A binder at this site must cover exposed nonpolar side chains and backbone edges while accommodating the arginines around them, and every polar group it buries needs a partner to replace lost water. The surface, mostly strands and loops, belongs to a nitroreductase family deazaflavin-dependent oxidoreductase from Chloroflexota, and the binder is a nanobody. All structures and binding effects here are predictions, so experiments might tell a different story.

Target sequence: MAESIEGRLGAEPYAYLTTTGRRSGEPREIEIWFAAQGDTIYLLNGGGSKPAGAADWVRNLRALPAAIVRIGGERFTAVPRFIAGAGTEDRLARDLLFAKYQPGNAGDLVGWRETGYPVALDLRPA

Starting nanobody: DVQLQESGGGLVQAGGSLRLSCAASGSISSLNIVGWWRQAPGKEREFVARIWKGDPPRLADSVKGRFTISIDSAENTLALQMNRLKPEDTAVYYCFAMKESIYWGQGTQVTVSS

A model of the two together, with the target as the first chain:
Amino acid sequence: MAESIEGRLGAEPYAYLTTTGRRSGEPREIEIWFAAQGDTIYLLNGGGSKPAGAADWVRNLRALPAAIVRIGGERFTAVPRFIAGAGTEDRLARDLLFAKYQPGNAGDLVGWRETGYPVALDLRPA
Amino acid sequence: DVQLQESGGGLVQAGGSLRLSCAASGSISSLNIVGWWRQAPGKEREFVARIWKGDPPRLADSVKGRFTISIDSAENTLALQMNRLKPEDTAVYYCFAMKESIYWGQGTQVTVSS
């Protein structure tokens, strides 16, 4: 049995998310923070000093809800879930991301955790 | 590398039907995600439908009940059956596929006249 993404790759510092440009149709790869739970990863849109409203990667995922994710050299196909606010998964996503990145971060990430918008990506091996 | 080619677009009256096909250079069943998106003039591209291997198809709310996505294993094609077409369905329709990379077709024009 293959180990979960969380167990195998959860400690990796970054995911590399490739979405499809909603205007251009061209692939767009970004480096982004993530936290893993099983075979799902959580990303955070906005928060802290970032402007309100959806970032380009979120808008791209709404336009085409499928993506490629690369973590630690491994590639996955990914399907987004846009998490409803104030629920259990919303709180889990924020707490996992905060727990992973606050210890190594010079700044205080509480604002980022509390004002961002989590997005889940369910992953399967490419 | 996977190459995708759409066909079946054209001009149709409102209320009519069209069936789009997408041929792939390799086996469609080997791809993790296959689907359709569309782009109307002056607008951003918009999701239409997808199949994630092993899951039921997912369709955009704007087309649920009117469109059906399927794989034709005998012909090795992805299909989009479009019924009860409306002028707002006018767009270039693109098939896409994903496995280790993202692959796109060139698009096929669908025009729905009132």

Numbering is sequential along each chain and follows no antibody scheme. Target residues are labelled as such, and all others belong to the binder.

Trial 1 combines I33E in CDR1 with S101N in CDR3. I33 rests against target A66, while S101 grazes target I68. Predicted affinity decreases sharply, and no reliable binding pose emerges. Placing a charge against nonpolar surface is a plausible cause, though the edits are not separated.

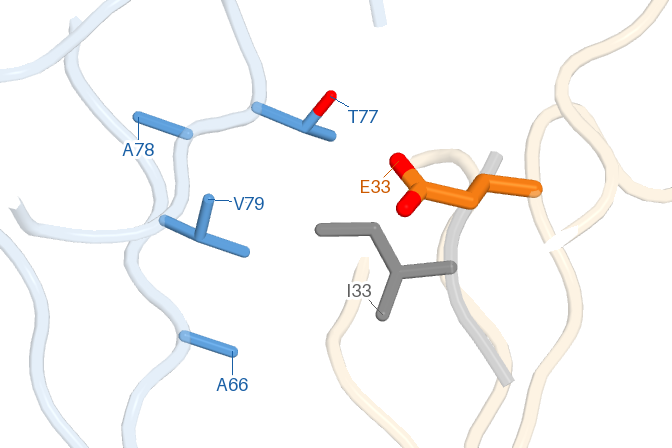
I33E beside target A66, T77 and V79, with the old side chain gray, the new one orange and target residues blue. Each close-up shows one of several predicted models, with close polar atoms joined by dashes; the text goes by what most predictions agree on, which may be fewer bonds.

Trial 2 makes N32S and S101F. N32, in CDR1, hydrogen-bonds to target T77 and the target P125 backbone; S101 makes little contact. The calculation favors the pair, which becomes the best design so far. S32 still touches target T77, which gains contact with I33 and a hydrogen bond from W52, while F101 lies against target R75. Either edit could be responsible.

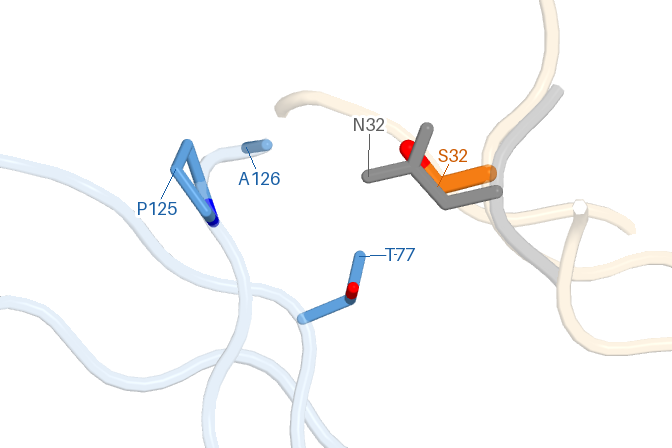
N32S with target T77, P125 and A126.

Trial 3 tries W52Y and K99Y. Besides its hydrogen bond, W52 in CDR2 covers target V79, D122 and R124; K99 in CDR3 brushes target I68, T77 and A126. The pair is strongly disfavored. Y52 hydrogen-bonds to target T77 but loses target D122, and Y99 leans on target A126. Reduced coverage at 52 or added bulk at 99 may be costly.

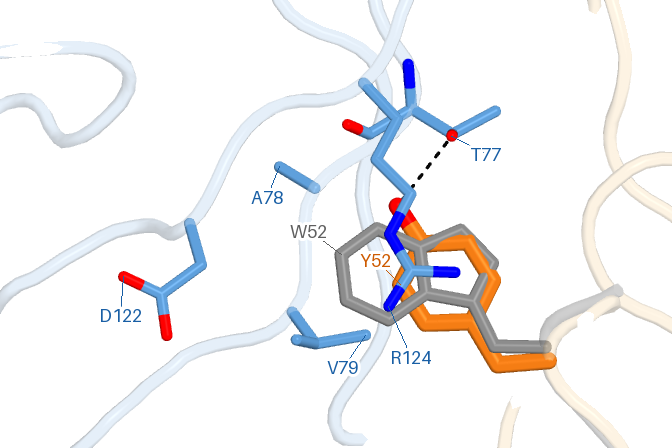
W52Y with target T77, V79, D122 and R124.

In trial 4, D55G removes a CDR2 salt bridge to target R124. Predicted affinity is essentially unchanged, and the edit is not kept. Glycine scarcely reaches the arginine, but S32 and W52 gain contacts. These may compensate, or the bridge may be worth little in competition with water.

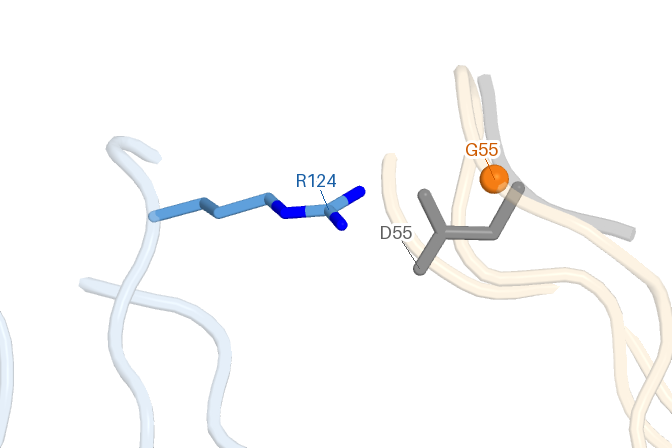
D55G with target R124.

Trial 5, F101K, replaces the ring lying against target R75. The calculation shows no clear preference, so F101 stays. Lysine only skims target I68, which suggests that the ring's contact is dispensable.

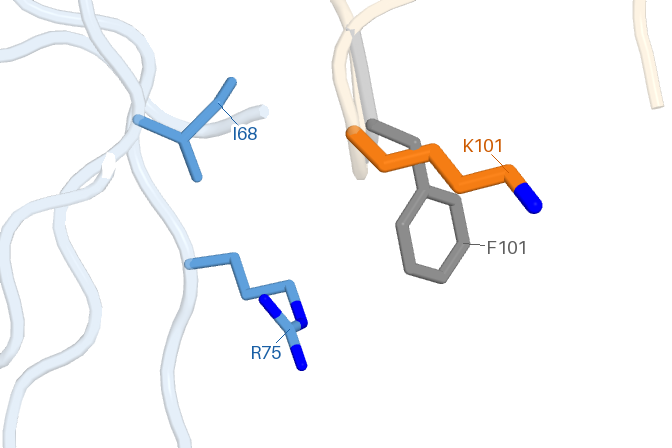
F101K with target I68 and R75.

Trial 6 pairs F96L and K99I in CDR3. F96 contacts target L64, whereas K99 is only loosely engaged. Predicted affinity decreases. L96 has no lasting target contact, and I99 remains peripheral. Leucine may be too short to fill the ring's place, although I99 could also contribute.

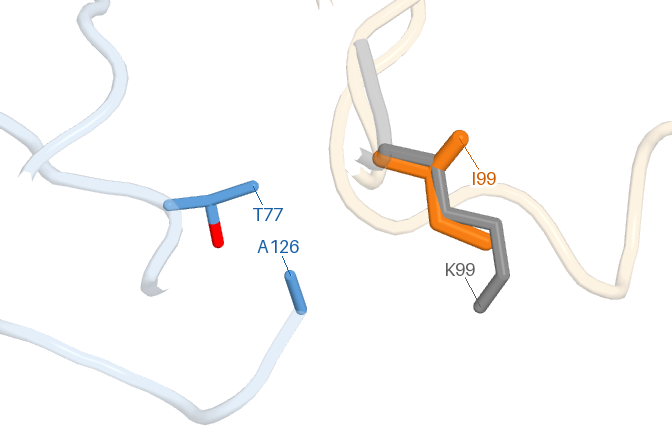
K99I with target T77 and A126.

Trial 7 makes I33K alone, where isoleucine sits against target A66 and T77. The edit is heavily disfavored by the calculation, which finds no dependable pose. Together with the glutamate variant, this suggests that the spot tolerates neither charge, probably because burial strips away water.

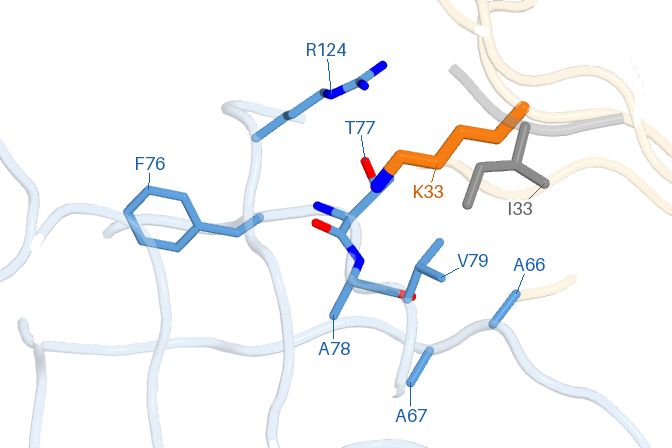
I33K laid onto the earlier design's pose, with target A66, T77 and V79.

Trial 8, W52E, exchanges the broad ring over target V79, D122 and R124 for an acid. There is a large decrease in predicted affinity. E52 forms a salt bridge with target R124, but the ring's other contacts vanish and I33 loses its packing. One ion pair apparently cannot replace that coverage.

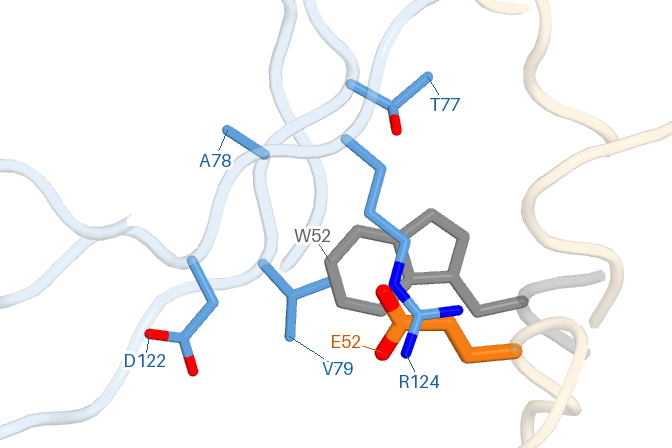
W52E with target T77, V79, D122 and R124.

Trial 9 changes the same tryptophan by W52R and adds E100K in CDR3, where glutamate lightly touches target I68, R75 and A126. Predicted affinity holds about level, and neither edit is kept. R52 contacts target V79 and R124, despite the like charge, and hydrogen-bonds to target T77 and the target D122 backbone. K100 reaches target A126 and bonds through its backbone to target R75. Arginine's flat, hydrogen-donating end may partly mimic tryptophan, or K100 may offset a loss.

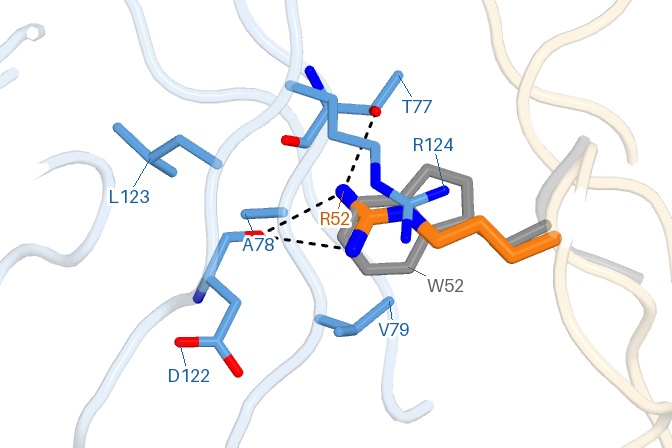
W52R with target T77, V79, D122 and R124.

Trial 10 introduces S32D, beside target T77, and K99R, at the loose contact with target I68, T77 and A126. The calculation disfavors the pair. The contacts stay the same and do not explain why; one possibility is the cost of partly burying aspartate.

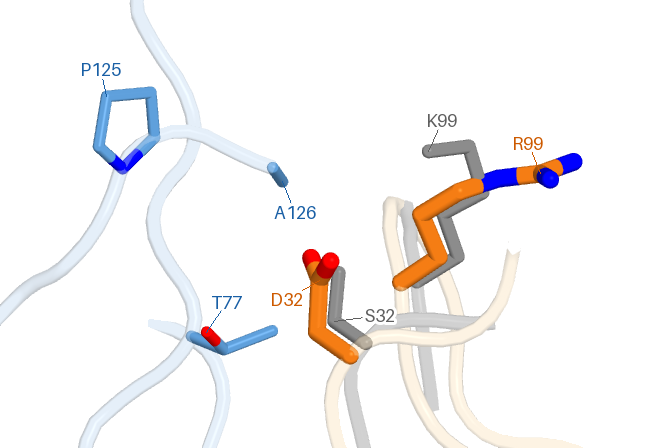
S32D and K99R with target T77, P125 and A126.

Trial 11 combines D55E with M98V. D55 pairs with target R124, and M98 in CDR3 lies over target A66 and A67. Predicted affinity goes down. E55 preserves the salt bridge, but V98 moves to target I68 and T77, and contacts shift as far away as framework W37 and F47. The shorter, branched valine may alter how the nanobody sits.

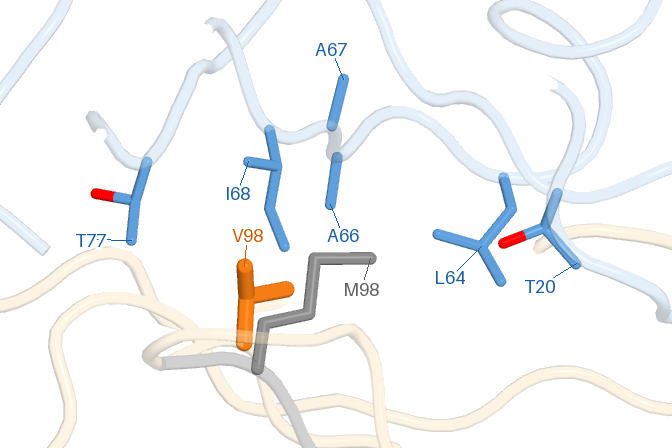
M98V with target A66, A67, I68 and T77.

Trial 12, K99S, shortens the lysine that brushes target I68, T77 and A126. Predicted affinity increases, making this the best design so far. Serine keeps the same faint contacts, and S32 gains a hydrogen bond to target T77. That bond also appears in trials 4, 6 and 11 without improvement, so it is an incomplete explanation. Shedding a long, positive side chain near an arginine-rich surface may help.

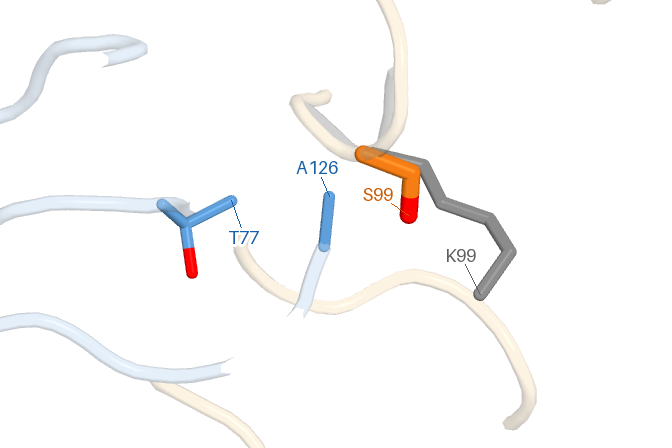
K99S with target T77 and A126.

Trial 13 makes M98F and S99Y, replacing the methionine over target A66 and A67 and the lightly engaged serine. The result is strongly disfavored by the calculation. F98 additionally reaches target L64 and I68, and Y99 meets target A126, but F47 loses target L64. The rings may crowd the interface, so extra contacts need not mean a better fit.

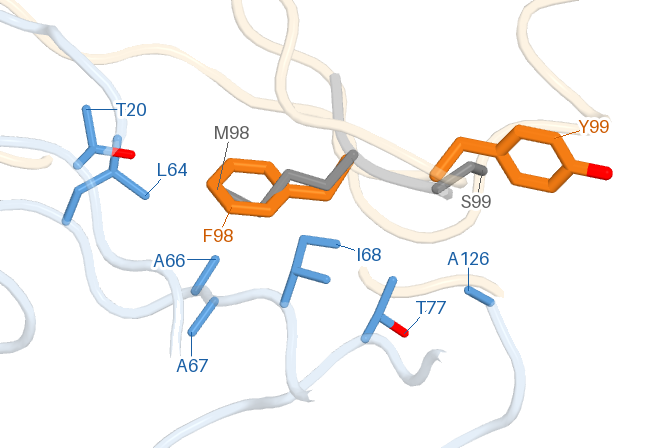
M98F and S99Y with target L64, A66, A67, I68 and A126.

Trial 14 brings I33T and R50V. I33 contacts target A66 and T77; R50 in CDR2 lies against target V79 and hydrogen-bonds to the target P65 backbone. Predicted affinity decreases steeply. Both replacements hardly reach the target, and S32 loses its hydrogen bond. The shorter side chains probably leave gaps, though their separate costs are unknown.

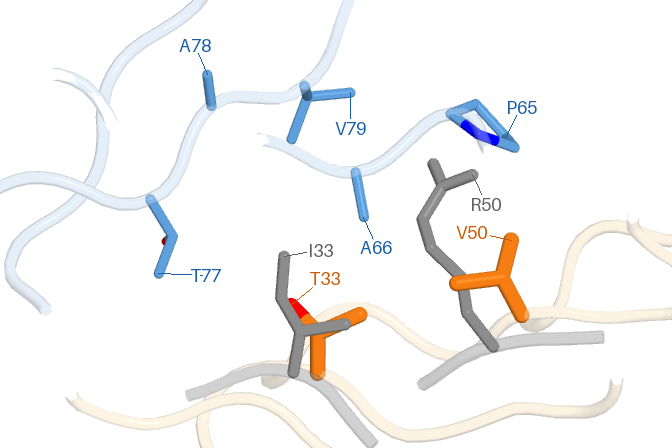
I33T and R50V with target P65, A66, T77 and V79.

Trial 15 joins S32D to E100T. S32 hydrogen-bonds to target T77, and the E100 backbone now bonds to target R75. This pair lowers predicted affinity. T100 retains the backbone bond, while D32 touches the threonine without bonding. Aspartate is the likelier cause, given trial 10, but it is not tested alone.

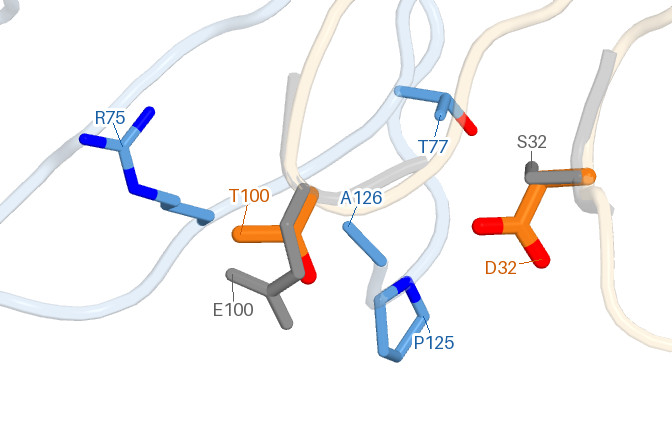
S32D and E100T with target R75, T77, P125 and A126.

Trial 16 tries W52Y with S99I, changing the ring over target V79, D122 and R124 and the peripheral serine. The calculation disfavors it by a wide margin. Y52 again bonds to target T77 and loses target D122, while I99 adds no contact. The parallel with trial 3 casts suspicion on tyrosine, although both trials also change position 99.

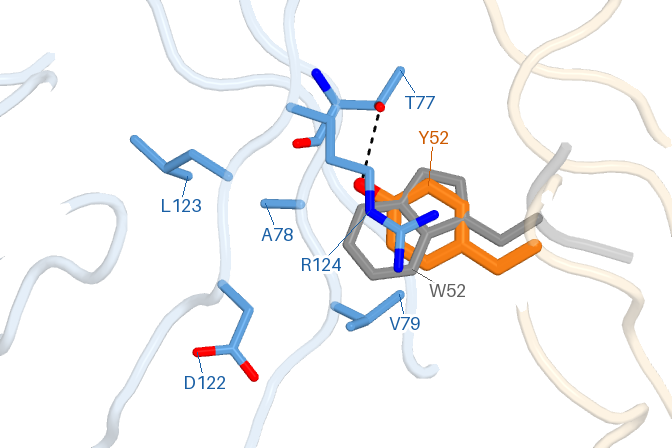
W52Y with target T77, V79, D122 and R124.

Trial 17 replaces two acids through D55N and E100R. D55 pairs with target R124, and the E100 backbone bonds to target R75. A decrease in predicted affinity follows. The salt bridge disappears, and R100 keeps the backbone bond but brings its charge close to target R75. Since D55G is tolerated, repulsion seems the likelier reason.

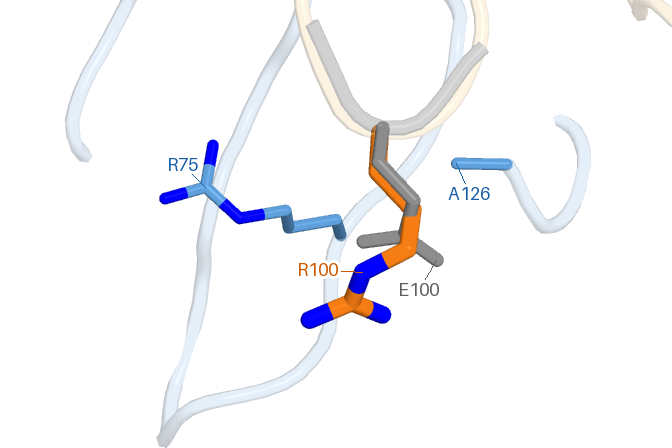
E100R with target R75 and A126.

Trial 18, E100A, trims the residue whose backbone bonds to target R75. Predicted affinity hardly moves, and E100 is retained. Alanine makes the same bond, suggesting that the glutamate side chain adds little.

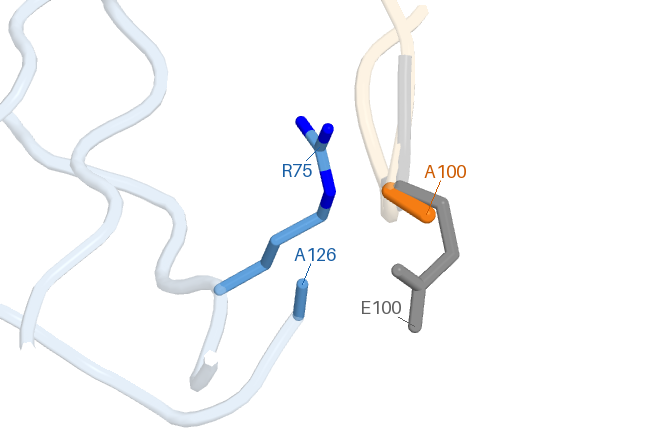
E100A with target R75 and A126.

The best design overall comes from trial 12. It carries N32S, K99S and S101F and has higher predicted affinity than the starting nanobody.

Final sequence: DVQLQESGGGLVQAGGSLRLSCAASGSISSLSIVGWWRQAPGKEREFVARIWKGDPPRLADSVKGRFTISIDSAENTLALQMNRLKPEDTAVYYCFAMSEFIYWGQGTQVTVSS

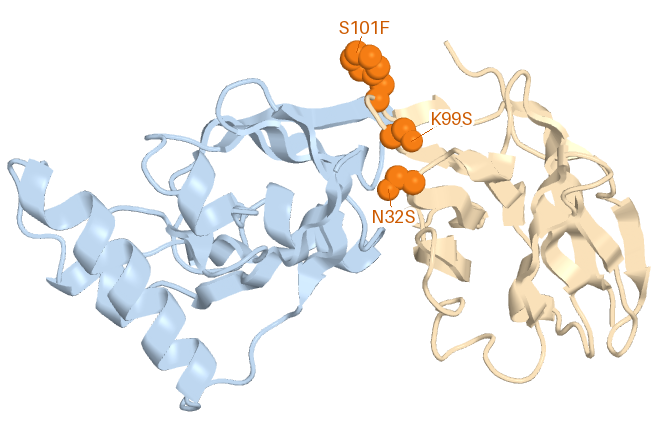
The final complex, with the target pale blue, the binder pale orange and the side chains changed by N32S, K99S and S101F as orange spheres.

The predictions favor a binder with nonpolar I33 against target A66 and T77, and a broad hydrogen-bond donor at 52 spanning target T77, V79, D122 and R124. Tryptophan serves there, and arginine keeps pace in its one pairing with E100K. Paired edits also support keeping the reach of R50, the ring of F96 and the flexible chain of M98. The framework supplies further contacts that no trial tests: aromatic W37, F47 and W104 lie against the target, R45 makes a backbone hydrogen bond, and E44 pairs with target R22 and R23.

Around these contacts, the calculation prefers small, neutral serine at 99 and, less certainly, at 32, while 55, 100 and 101 tolerate some change. It argues against charge at 33 and glutamate at 52. On the weaker evidence of paired edits, it also disfavors tyrosine at 52, aspartate at 32, bulky residues at 99 and an arginine at 100 next to target R75.